The target is the C-deglycosylation enzyme beta subunit from the Bacteroidota/Chlorobiota group.

Target sequence: MFEKYMIVENDAENIIENGKVTAFKFGARLPYYRGIALSLVEDIVIKVDGEDVPRETIKFSAHGNTYTLKEMETETEDRWNMGEVAYITVEKEGGLPKGEHKVFMLLNMRIAYLPFPSIRKSEKTVAIA

Starting minibinder sequence: DYYIRMEIKEILEAFGEHGLGQHENEMRAAMARALEANKGKSLKDKVDALQEAFDRLYEKYSQ

Modelled complex:
Amino acid sequence: MFEKYMIVENDAENIIENGKVTAFKFGARLPYYRGIALSLVEDIVIKVDGEDVPRETIKFSAHGNTYTLKEMETETEDRWNMGEVAYITVEKEGGLPKGEHKVFMLLNMRIAYLPFPSIRKSEKTVAIA
Amino acid sequence: DYYIRMEIKEILEAFGEHGLGQHENEMRAAMARALEANKGKSLKDKVDALQEAFDRLYEKYSQ
Repeated sequence: MFEKYMIVENDAENIIENGKVTAFKFGARLPYYRGIALSLVEDIVIKVDGEDVPRETIKFSAHGNTYTLKEMETETEDRWNMGEVAYITVEKEGGLPKGEHKVFMLLNMRIAYLPFPSIRKSEKTVAIA
Repeated sequence: DYYIRMEIKEILEAFGEHGLGQHENEMRAAMARALEANKGKSLKDKVDALQEAFDRLYEKYSQ
């Protein structure tokens, strides 16, 4: 149920640095009923138009901070809260072509009192202007 | 079961944190029905059913 709100359809764009497109980003909402510390985000898996995104190219941004997935492993003070839009950035030379793209996202969360991973998945079409 | 009791506790706390505590008895009843409907199933199936009950009541009262 929460998974259908995870990917923000109308909040995707290419990122320009020094006149070059170096990445794209899209908005994401936590697909869970309570906020979590970033260290409880065990993994984020992204596919674009069916193609895997290398894990090392993924960044998470919230509250003016930007983290690699490795940096998130030890971030116990910053949080992803319900209802709050964070941004997933994928470093990719040239970004995405203008138009519609299918974005798949899998979120793996560690919920401390449960003996199994909490997995959330969604796929949405996003538009790059 | 320890994990089920913890999940129920976490769900009720979250329900109250979202301002829905006046509907706690309905949430408890929905969770009891979810567990009964999933009797004999895996721990994960029961936890999923509890969270689905939360989603349903949250959508009902958060509009």

All structures and binding effects described here are computational predictions, with no experimental measurement behind them.

## Round 1: Y58N

The starting design is the first template, the running best on which substitutions are made. Its Tyr58, on helix 3, rests against target Met82, and Y58N replaces the ring with a short amide. The substitution is computed to be favorable, and the variant becomes the template.

Asn58 makes no lasting contact with the target. Elsewhere, binder Glu7 now packs against target Tyr33 and binder Gln51 against target Phe2. The binder may settle a little differently, but the contacts at position 58 do not explain the gain.

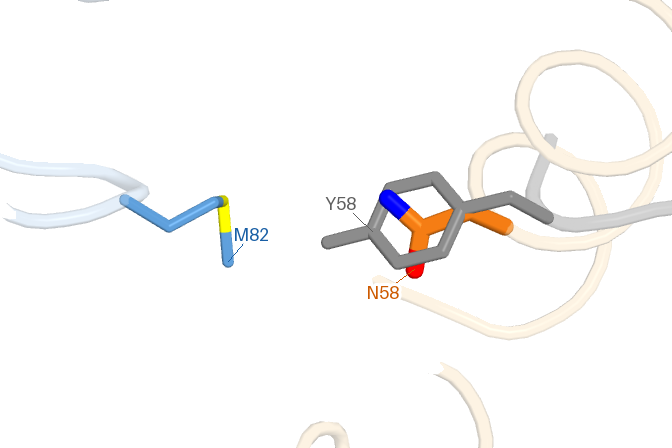
Y58N beside target Met82, with the old side chain in gray, the new one in orange and the target in blue. Dashes in these pictures mark polar contacts in a single prediction; the text counts only contacts that most of the models share.

## Round 2: M6W

Binder Met6, on helix 1, lies against target Tyr113. With M6W, predicted binding is essentially unchanged, and the template keeps methionine. Trp6 meets the same tyrosine and finds no further partner, so its extra surface seems to go unused.

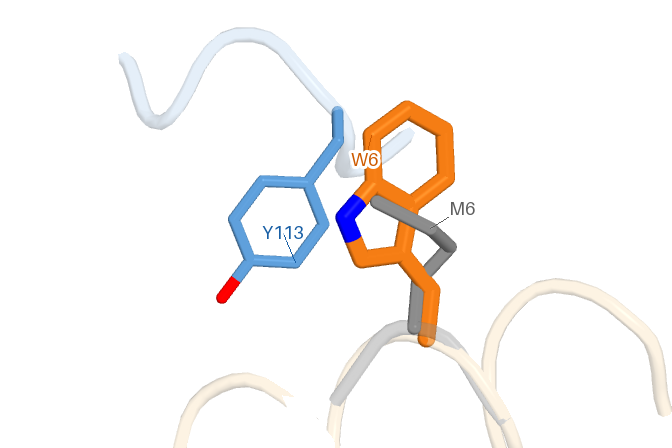
M6W next to target Tyr113.

## Round 3: K44W

K44W puts an aromatic side chain on helix 3, where binder Lys44 touches target Phe116. The variant ranks about level with the template and is not carried forward. Trp44 still contacts Phe116, and binder Asp48 gains a salt bridge to target Arg120, with no evident net benefit.

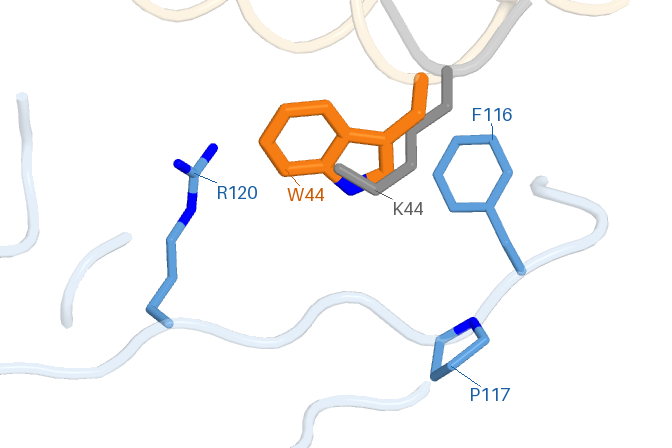
K44W with target Phe116, Pro117 and Arg120.

## Round 4: M6Y

M6Y offers target Tyr113 another tyrosine in place of its flexible partner, binder Met6. The prediction shows no real difference, so Met6 stays. Tyr6 also packs against Tyr113, which suggests that methionine already supplies what either aromatic replacement can.

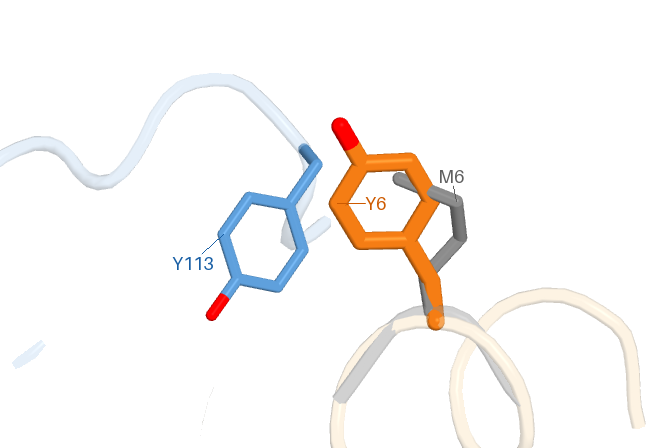
M6Y alongside target Tyr113.

## Round 5: I11F

Binder Ile11, on helix 1, packs against target Tyr33, and I11F exchanges its branched side chain for a larger ring. Predicted binding is far weaker, and the substitution is dropped. The variant cannot be placed reliably on the target, leaving its contacts unknown. A plausible explanation is that the space beside Tyr33 cannot accommodate phenylalanine.

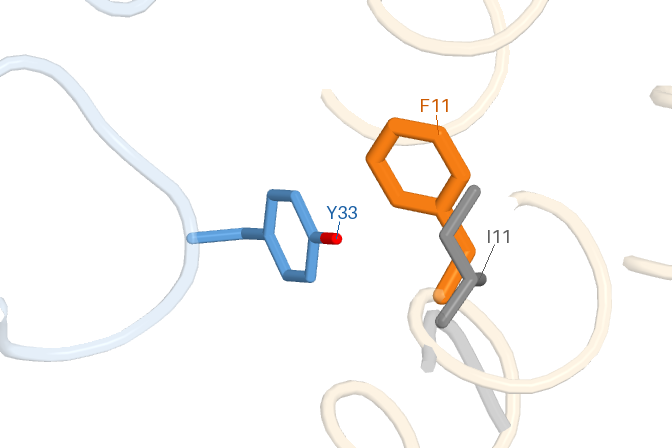
I11F and target Tyr33.

## Round 6: E10L and V47Y

On helix 1, binder Glu10 forms a salt bridge with target Arg34 and lies against target Tyr33 and Tyr113. On helix 3, binder Val47 contacts target Leu114 and Phe116. Together, E10L and V47Y come out far behind in the prediction, and neither is kept.

No trustworthy bound structure emerges. Leucine cannot form the salt bridge, and tyrosine may crowd the patch that valine occupies, but the two effects cannot be separated.

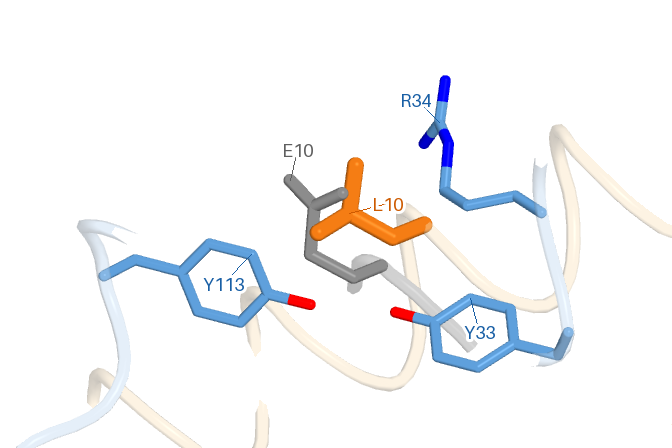
E10L among target Tyr33, Arg34 and Tyr113.

## Round 7: E52D

E52D shortens binder Glu52, a helix 3 residue touching target Met1, while preserving its charge. The effect is computed to be neutral, leaving the template as it is. Asp52 still reaches Met1, so this contact appears insensitive to a small difference in length.

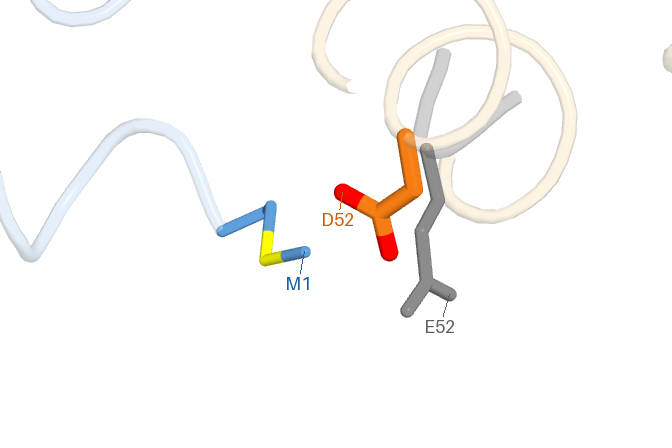
E52D near target Met1.

## Round 8: D55I

Binder Asp55, on helix 3, packs against target Phe2 and hydrogen bonds to the target's Tyr5 and Met1 backbone. Making it nonpolar with D55I is expected to reduce affinity, and the template retains aspartate.

Ile55 rests against Met1 and Phe2, but its side chain cannot form hydrogen bonds. Nonpolar packing probably fails to repay the lost polar interactions at the start of the target chain.

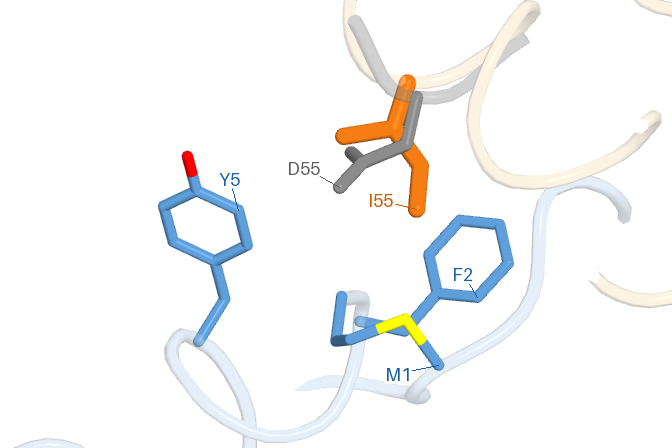
D55I with target Met1, Phe2 and Tyr5.

## Round 9: A14G

A14G removes the methyl group of binder Ala14, which sits on helix 1 against target Tyr33 and Arg34. The variant ranks lower and is set aside. Its position on the target is uncertain, so no new contacts can be assigned. Glycine may give up a small, close packing surface while also making the helix less stable.

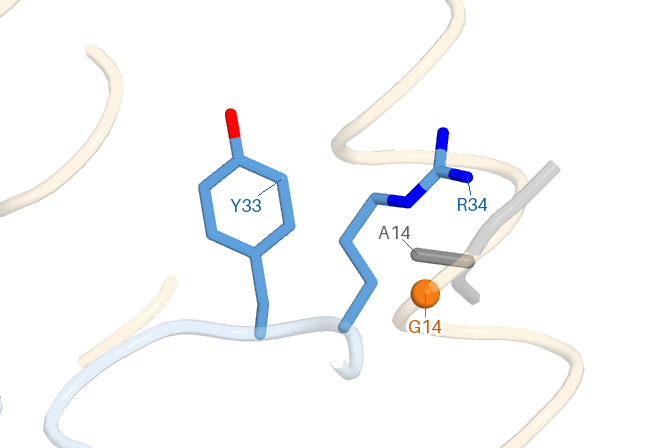
A14G beside target Tyr33 and Arg34.

## Round 10: Q51E

From helix 3, binder Gln51 contacts target Phe2 and Tyr33 and hydrogen bonds to target Arg120. Q51E adds a negative charge with little change in shape. It comes out about even in the prediction, and Gln51 remains.

Glu51 preserves the packing and forms a salt bridge with Arg120. The cost of drawing a charged group out of water may offset the added attraction.

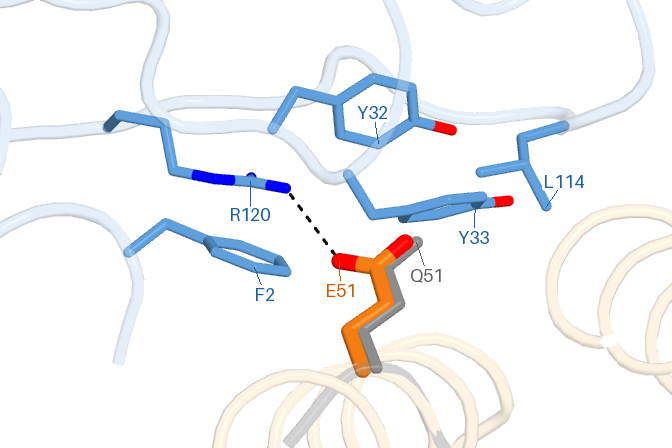
Q51E with target Phe2, Tyr32, Tyr33, Leu114 and Arg120.

## Round 11: I11V

I11V trims one carbon from binder Ile11 where it meets target Tyr33. This substitution is computed to be unfavorable and is not adopted.

Val11 still touches Tyr33, but binder Glu7 loses its packing against that ring. Taken with I11F, this suggests a closely fitted space that valine underfills and phenylalanine overfills.

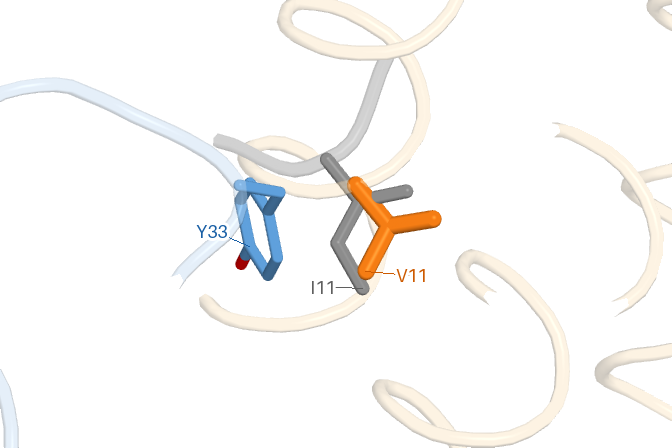
I11V next to target Tyr33.

## Round 12: E10I and A14Q

E10I and A14Q alter adjacent turns of helix 1. Binder Glu10 pairs with target Arg34 and touches target Tyr33 and Tyr113, while binder Ala14 tucks against Tyr33 and Arg34. The double variant ranks far lower, and the template is unchanged.

The prediction gives no dependable arrangement of the complex. Loss of the salt bridge, excess bulk at position 14, or both could be responsible.

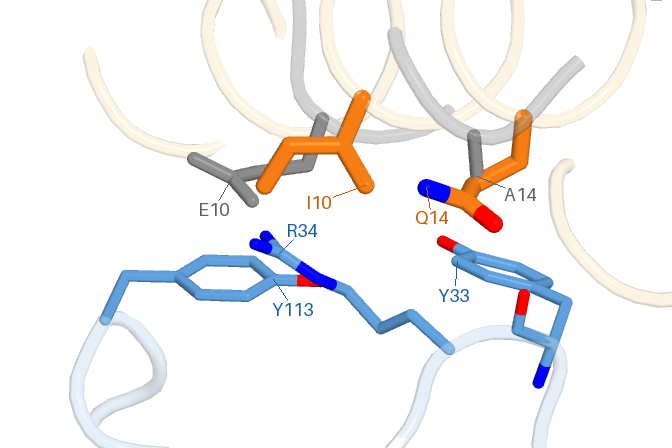
E10I and A14Q with target Tyr33, Arg34 and Tyr113.

## Round 13: V47E

Binder Val47 packs against target Leu114 and Phe116, and V47E introduces a carboxylate there. The substitution is expected to reduce affinity sharply, so valine stays. How this variant would sit on the target is unresolved. The likely problem is a charge pressed against nonpolar side chains that cannot replace its surrounding water.

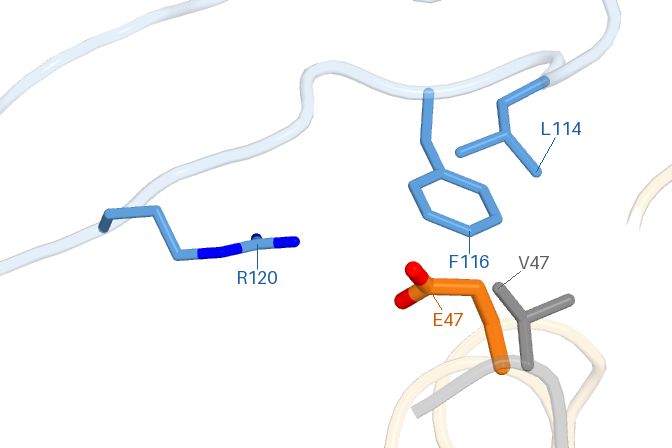
V47E near target Leu114, Phe116 and Arg120.

## Round 14: I11Y and Q51L

I11Y enlarges binder Ile11 beside target Tyr33. Q51L removes the amide of binder Gln51, which hydrogen bonds to target Arg120 and lies against target Phe2 and Tyr33. Predicted binding is much weaker for the pair, and both are discarded.

The modelled complex is too uncertain to show contacts. Crowding at position 11 would agree with I11F, although losing the hydrogen bond to Arg120 may also contribute.

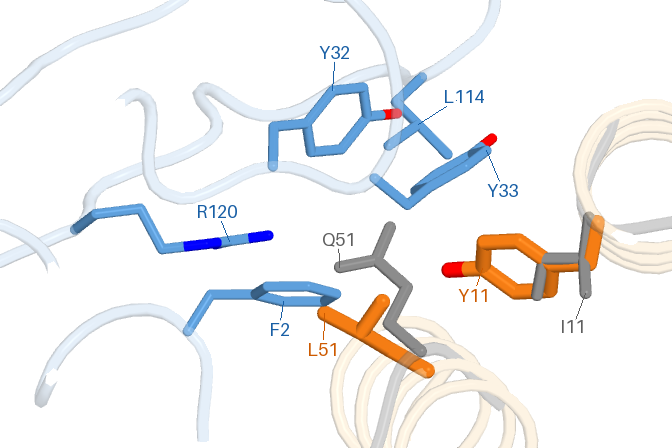
I11Y and Q51L among target Phe2, Tyr32, Tyr33, Leu114 and Arg120.

## Round 15: F54I

Binder Phe54, on helix 3, contacts target Phe2 and Tyr33. F54I replaces its ring with a smaller, branched side chain. The variant comes out far ahead in the prediction and becomes the template, now carrying Y58N and F54I.

Ile54 packs only against Tyr33, and binder Glu7 loses its packing on that residue. These losses do not account for the gain. One possibility is that isoleucine fits beside Tyr33 with less strain than a rigid ring.

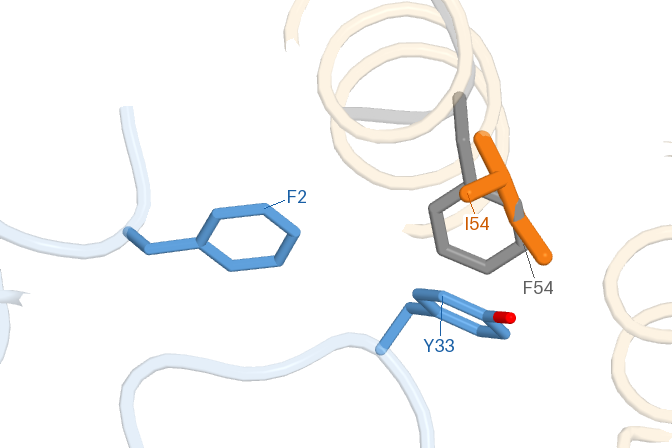
F54I with target Phe2 and Tyr33.

## Round 16: D55E and N58Y

In this template, binder Asp55 lies against target Met1 and Phe2, while binder Asn58 only grazes target Tyr33 and Met82. D55E lengthens the acid, and N58Y restores the starting tyrosine. The combination is expected to enhance affinity, and both substitutions enter the template.

Glu55 keeps the packing and adds a hydrogen bond to the Phe2 backbone. Tyr58 contacts Phe2, Tyr33 and Met82 and hydrogen bonds to the Tyr33 backbone, while binder His18 loses its own bond to that backbone. Binder Glu59 gains packing against target Tyr5.

Removing Tyr58 is favorable in round 1, so its value may depend on its neighbors, with the smaller Ile54 perhaps leaving room for a better placement. Neither substitution is tested alone on this template, so the credit belongs to the pair.

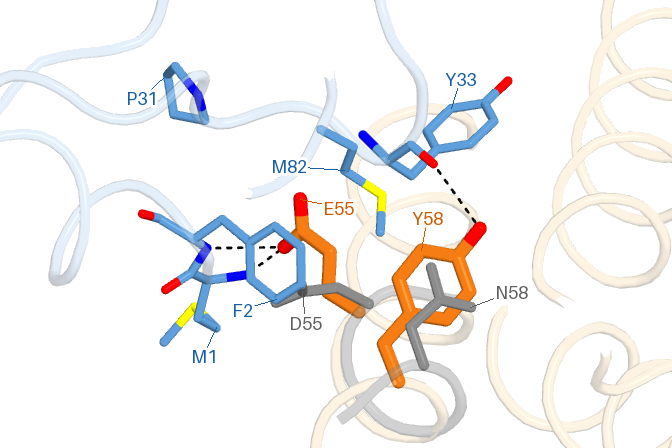
D55E and N58Y with target Met1, Phe2, Pro31, Tyr33 and Met82.

## The final design

The best design overall comes from round 16 and differs from the start only by F54I and D55E. It ranks far higher than the starting design, and its interface is predicted with confidence.

Final sequence: DYYIRMEIKEILEAFGEHGLGQHENEMRAAMARALEANKGKSLKDKVDALQEAIERLYEKYSQ

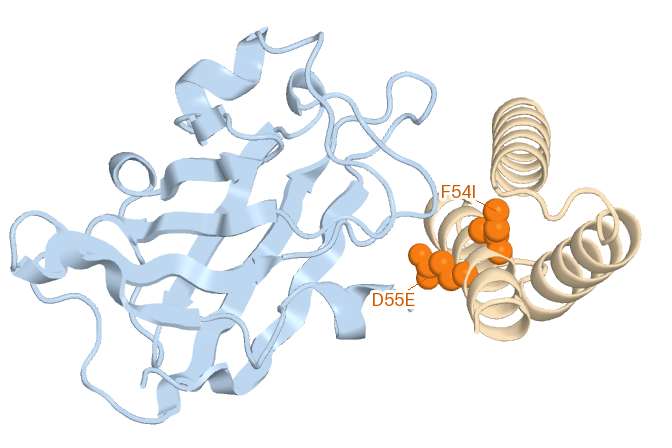
The whole final complex, with the target in pale blue, the binder in pale orange and the side chains that differ from the start as orange spheres.

## What the predictions favor

The predictions favor carefully sized nonpolar side chains around target Tyr33: isoleucine at binder positions 11 and 54 and alanine at 14. Binder Val47 provides a compact nonpolar partner for target Leu114 and Phe116.

Polar contacts surround this packing. Binder Glu10, Glu13 and Glu17 form salt bridges with target Arg34, and binder Glu7 hydrogen bonds to target Tyr33 and Tyr113, although none of these acids is tested alone. Glutamine and glutamate serve about equally at binder position 51, facing target Arg120. Alongside Ile54, the favored pairing is Glu55 with Tyr58, both hydrogen bonding to the target backbone.

Aromatic residues at binder positions 6 and 44, or a shorter acid at 52, bring no predicted gain. The predictions argue against phenylalanine or valine at 11, glycine at 14, a negative charge at 47 and a nonpolar replacement such as isoleucine at 55. Nonpolar residues at 10, tyrosine at 11 or 47, glutamine at 14 and leucine at 51 also call for caution, though that evidence comes only from paired substitutions.